# Mutating a minibinder against ferredoxin

This site on ferredoxin posed a mixed chemical problem: its loops placed hydrophobic side chains among charged residues and exposed backbone. A partner had to cover the greasy patches without stranding polar groups away from water.

Target sequence: MRVKFDRDTCVGMYQCVAEWDAFEKNLNDGKADLRGSEEEDEDVFVVEVPDGEEFDAKFAARVCPVDAIEVYDDDGEQVV

Starting binder, a helical design of 75 residues: SEKYKLYKKIKPILEKLGKDKGFSEEFIVSHANRFAYLVLNPEKYSPKSVVYRKMKEELGDLKDEHYDIIKKELQ

All structures and outcomes here came from a predictive model and may not reflect real binding. Each mutant was made from, and compared with, the best design so far, called the parent sequence.

1. Binder Arg34 was changed to Tyr and Lys54 to Leu. Arg34 had hydrogen-bonded to the backbone of target Val11 and Gly12, and both old residues had touched target Met13. The swap was predicted to leave a far weaker binder. No reliable pose emerged; the loss of arginine's backbone bonds was a plausible cause, though either mutation could have contributed.

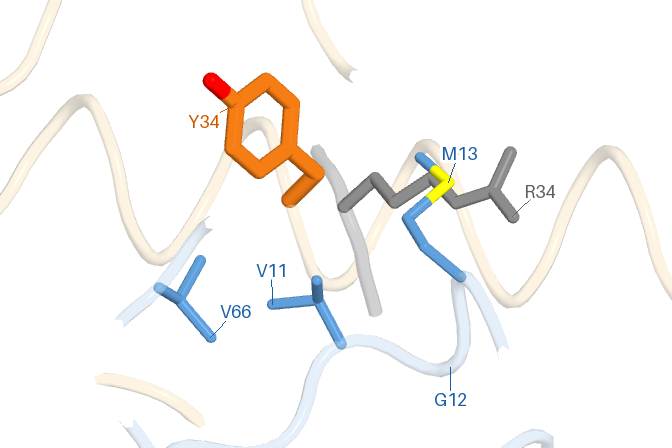
Arg34 to Tyr near target Val11, Gly12 and Met13, with the old side chain gray, the new one orange and target residues blue. These views use one predicted model apiece and draw its polar contacts as dashes; some don't hold up in repeat predictions, and the text doesn't count them.

2. Binder Lys3 became Arg and Val29 became Ile. Lys3 had bonded to the backbone of target Asp8 and Cys10, while Val29 had rested against target Asp29 and Gly30. The modelled complex bound far less tightly than the parent's. Its geometry was uncertain, so contacts could not explain why two conservative changes cost so much.

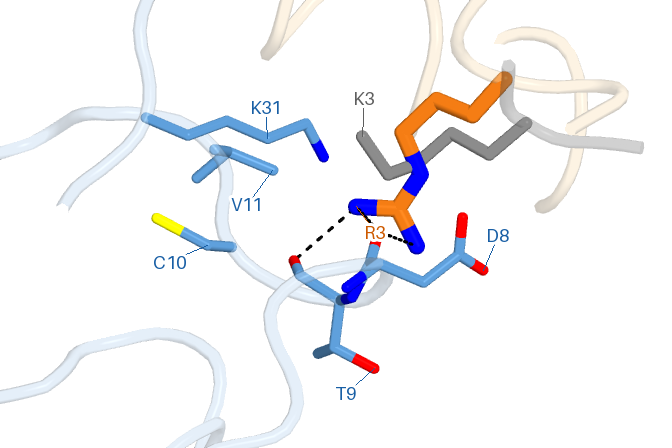
Lys3 to Arg beside target Asp8, Cys10 and Lys31.

3. Binder Arg34, which had lain against target Val11 and Met13 while bonding to that loop's backbone, became Asn. The mutant showed a predicted loss in affinity and could not be placed with confidence. Asparagine can also donate hydrogen bonds, but it probably lacked arginine's reach and charge.

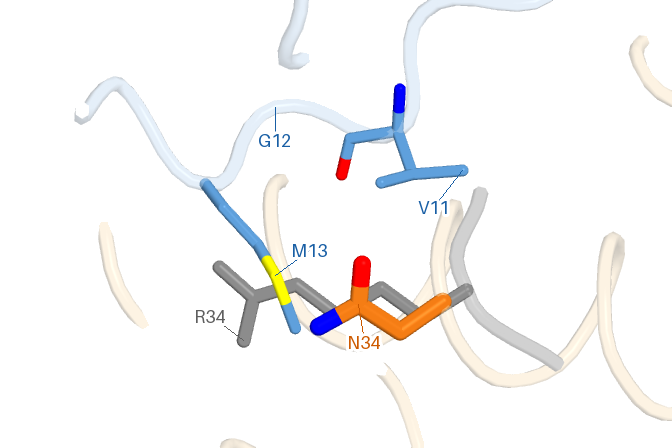
Arg34 to Asn with target Val11, Gly12 and Met13.

4. Binder Tyr37, whose ring had covered target Val11 and Val66, became Arg. This form was expected to perform far worse than the parent sequence. No dependable pose was found, but a charged, flexible side chain was presumably a poor cover for two valines.

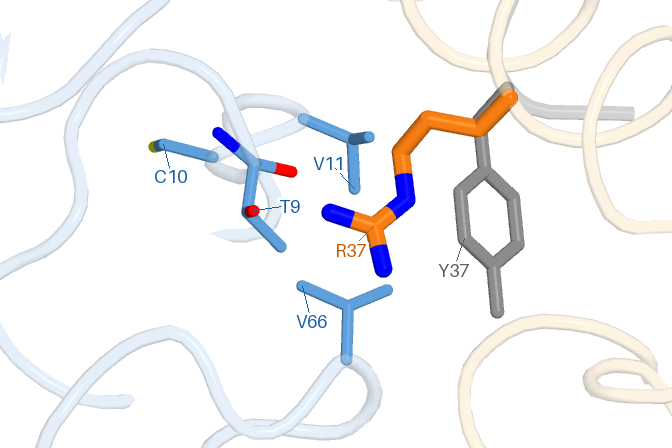
Tyr37 to Arg, overlaid on the parent's pose, near target Val11 and Val66.

5. This mutant combined binder Asn33 to Glu with Lys54 to Leu. Asn33 had bonded to the backbone of target Asp29 and Gly30, and Lys54 had touched target Met13. Predicted recognition was far poorer, with no settled binding mode. Glutamate's side chain cannot donate hydrogen bonds and may have repelled Asp29, although Leu54 was also a suspect.

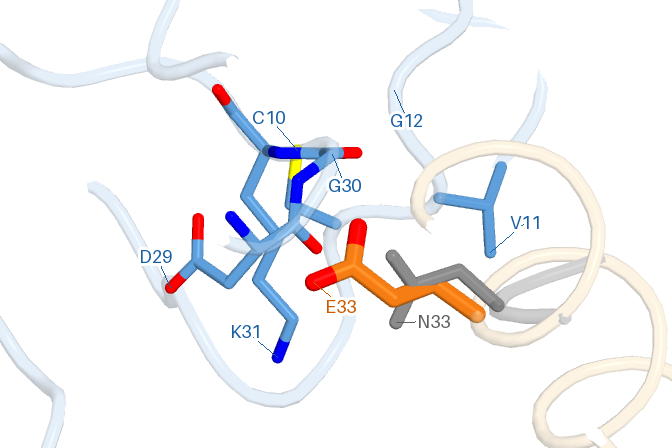
Asn33 to Glu, overlaid on the parent's pose, near target Asp29, Gly30 and Lys31.

6. Binder Tyr7 became Asn and Asn33 became Arg. Tyr7 had only grazed target Asn28 and Asp29, whereas Asn33 had nestled against target Val11 and Lys31. These substitutions were expected to make a much weaker binder. The pose was unresolved; arginine may have been too long for the space, but its effect was not isolated.

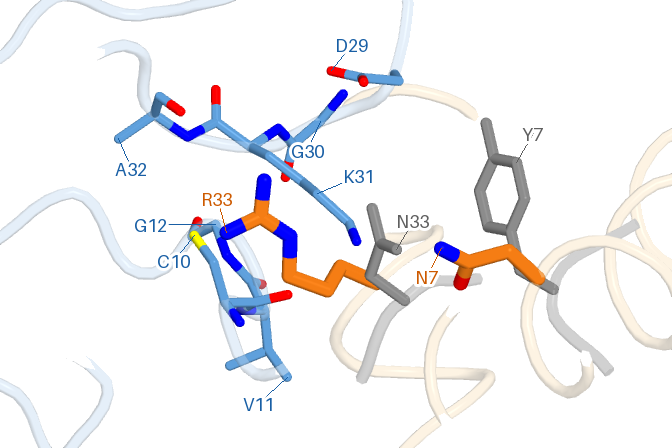
Asn33 to Arg and Tyr7 to Asn, overlaid on the parent's pose, near target Val11, Asp29 and Lys31.

7. Binder Lys54, which had leaned on target Met13, became Arg. The computed complex bound about as tightly as the parent's, and the parent sequence was retained. Arg54 kept the contact and added a hydrogen bond to the Met13 backbone, which perhaps only replaced one to water.

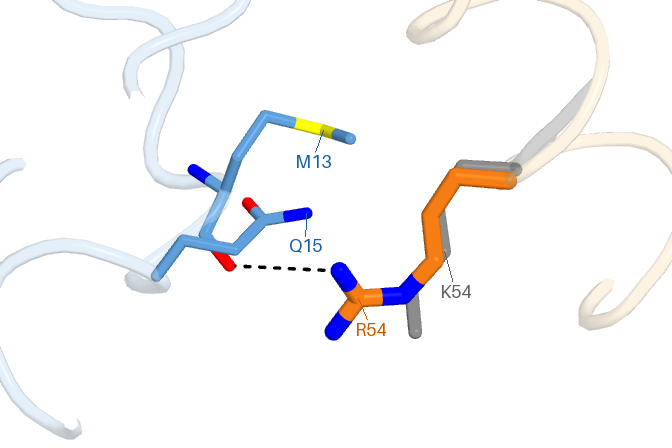
Lys54 to Arg beside target Met13 and Gln15.

8. Binder Ser1 became Asn and Tyr7 became Ser. Ser1 had hydrogen-bonded to target Asp8, and Tyr7 had skimmed target Asn28 and Asp29. After these mutations, predicted affinity fell. With no trustworthy pose, a disturbed Asp8 bond and the missing aromatic ring both remained possible causes.

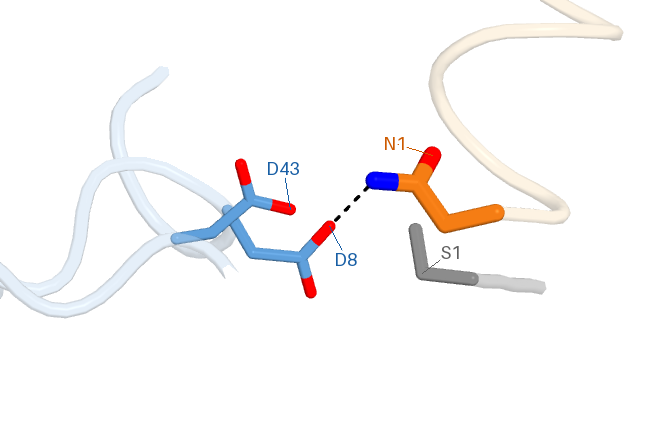
Ser1 to Asn near target Asp8 and Asp43.

9. Binder Val29 to Ile was paired with Lys54 to Arg. The valine had met target Asp29 and Gly30, and the lysine target Met13. This form was predicted to perform better and became the parent sequence. Ile29 touched Asp29, and Arg54 touched Met13. Since Arg54 alone had been neutral, the larger isoleucine probably helped, by itself or together with it.

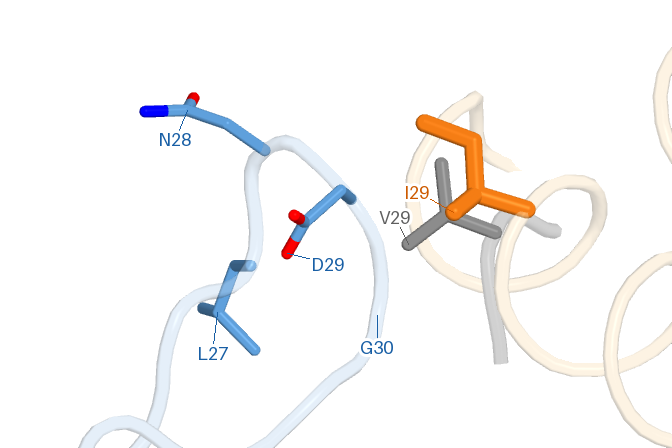
Val29 to Ile beside target Leu27, Asp29 and Gly30.

10. Binder Ser30 became Asn and Tyr37 became Thr. Ser30 had scarcely reached target Val11, while Tyr37 had spanned target Val11 and Val66. Modelled recognition was much poorer, and no clear pose formed. Threonine was probably too small to cover both valines, though Asn30 may have added to the damage.

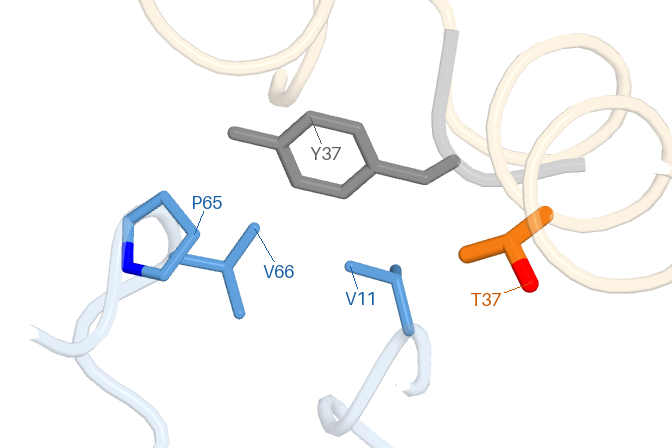
Tyr37 to Thr near target Val11, Pro65 and Val66.

11. Binder Glu26, in contact with target Leu27, became Gln, and Ile29, against target Asp29, became Lys. The exchange left a far weaker binder in the prediction. Its placement was uncertain, but the result hinted that compact hydrophobic packing at binder position 29 mattered more than offering the aspartate an opposite charge.

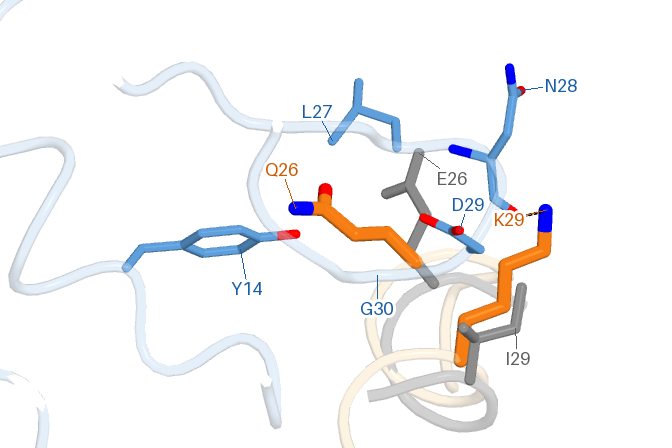
Ile29 to Lys and Glu26 to Gln near target Leu27 and Asp29.

12. Binder Glu26 became Ile and Asn33 became Phe. Glu26 had touched target Leu27; Asn33 had met target Val11 and bonded to the Asp29 backbone. The complex was predicted to hold together far less tightly and lacked a reliable pose. A bulky ring at position 33 may have crowded the target's loops, though Ile26 was not tested alone.

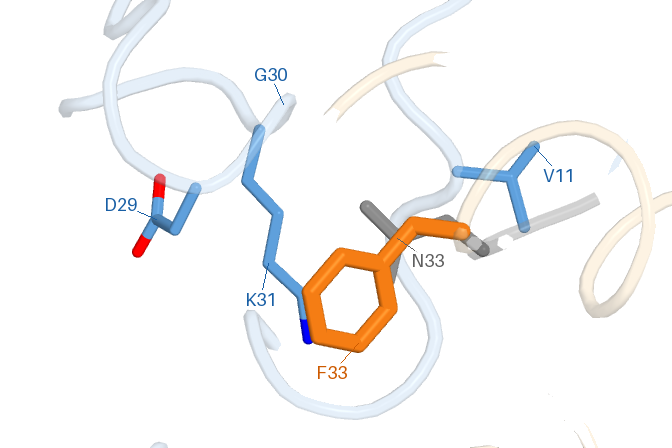
Asn33 to Phe, overlaid on the parent's pose, near target Val11, Asp29 and Lys31.

13. Binder Glu26 became Leu and Lys63 became Ile. Glu26 had sat against target Leu27, while Lys63 had no consistent target contact. The mutant showed a computed gain in affinity, and both mutations were carried forward. Leu26 met Leu27 and binder Val51 reached target Met13, although the bonds from binder Lys3 to target Cys10 and binder Asn33 to target Asp29 disappeared. Pairing two leucines was the likelier benefit, since Ile63 still made no lasting contact.

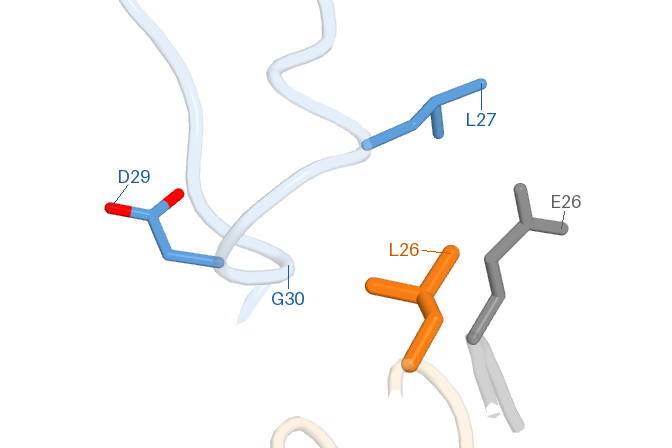
Glu26 to Leu beside target Leu27, Asp29 and Gly30.

14. Binder Ser30, by then just brushing target Gly30, became Leu. This form performed better in the model and became the parent sequence. Leu30 lay against target Gly12 and Gly30, and binder Asn33 settled against target Val11, while binder Arg34 and Val51 lost their packing with target Met13. Glycines leave backbone exposed, and leucine probably filled the space above them.

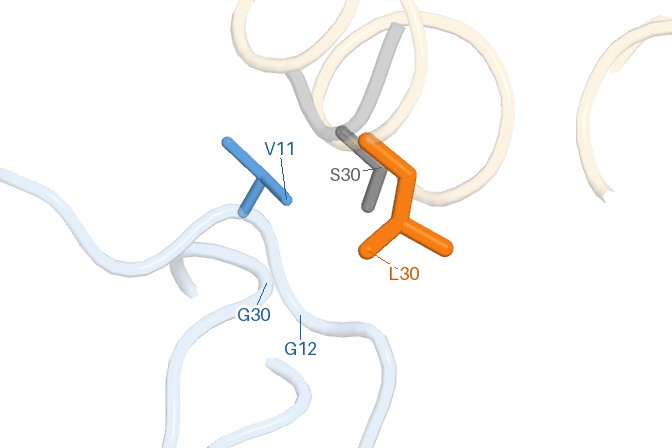
Ser30 to Leu with target Val11, Gly12 and Gly30.

15. Binder Ser1 became His and Lys3 became Arg; both old residues had hydrogen-bonded to target Asp8. Recognition was predicted to be far poorer. His1 only grazed target Asp8 and Glu42, Arg3 kept the backbone bond and stayed near the like-charged target Lys31, and binder Tyr37 slipped off target Val11. The lost serine bond and ring contact may explain the drop, though neither mutation was isolated.

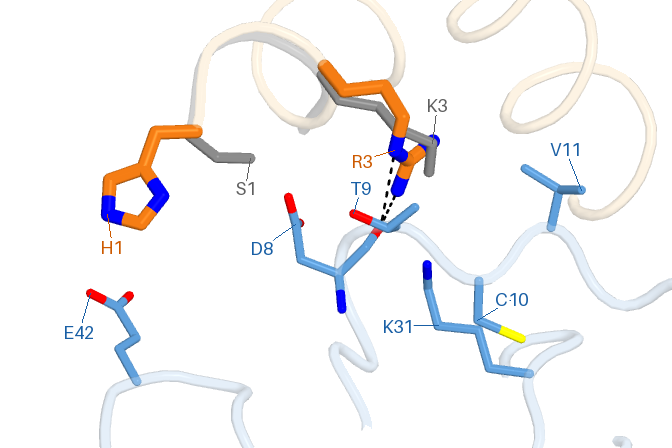
Lys3 to Arg and Ser1 to His near target Asp8, Lys31 and Glu42.

16. Binder Asn33 became Tyr and Tyr37 became Phe. Both old residues had touched target Val11, and Tyr37 also target Val66. Swapping in this pair was expected to weaken binding greatly. No convincing pose emerged. Because phenylalanine preserved the ring, bulk at position 33 seemed the likelier cause, but the missing hydroxyl could not be excluded.

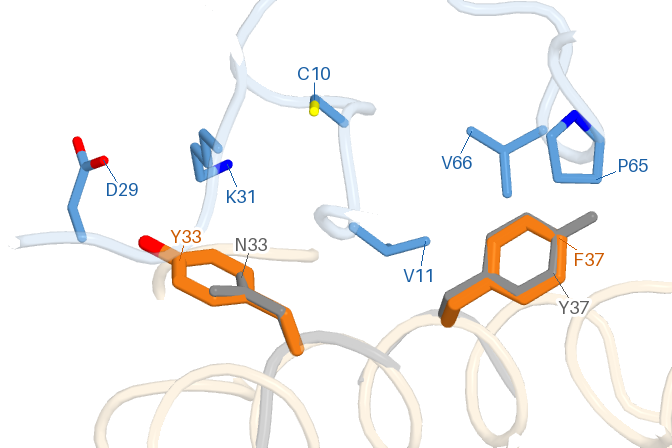
Asn33 to Tyr and Tyr37 to Phe, overlaid on the parent's pose, near target Val11, Lys31 and Val66.

Mutant 14 was the best design overall, predicted to be far better than the start, with a confidently modelled interface. It carried Glu26 to Leu, Val29 to Ile, Ser30 to Leu, Lys54 to Arg and Lys63 to Ile.

Final sequence: SEKYKLYKKIKPILEKLGKDKGFSELFIILHANRFAYLVLNPEKYSPKSVVYRRMKEELGDLIDEHYDIIKKELQ

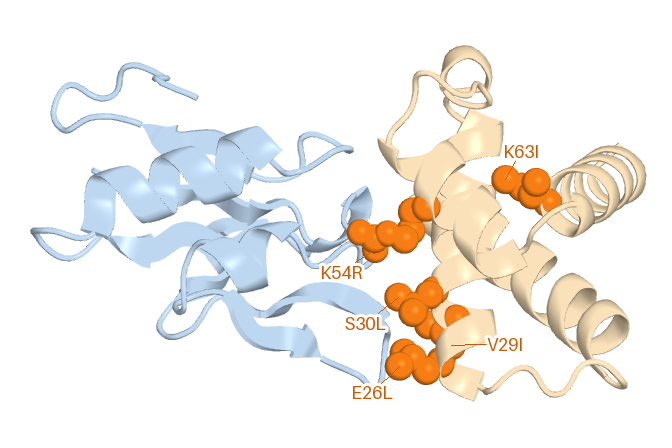
The final complex, with the target pale blue, the binder pale orange and side chains that differ from the start as orange spheres.

The predictions favored aliphatic side chains along the binder's second helix: Leu26 on target Leu27, Ile29 against target Asp29, and Leu30 over target Gly12 and Gly30. Of these, only Leu30 was tested alone. Further along, they favored keeping a compact Asn33 beside target Val11, Arg34 bonding to the Val11 and Gly12 backbone, and Tyr37 across target Val11 and Val66. At the edges, binder Ser1 and Lys3 supplied hydrogen bonds to target Asp8, binder Val50 and Val51 covered target Pro65, and a long Lys or Arg at position 54 suited target Met13.

The predictions disfavored shortening Arg34 to Asn or exchanging the Tyr37 ring for Arg. Less certainly, because these changes came in pairs, they also argued against bulky or charged residues at binder position 33, Arg at 3, Lys at 29, Leu at 54 and replacing Ser1.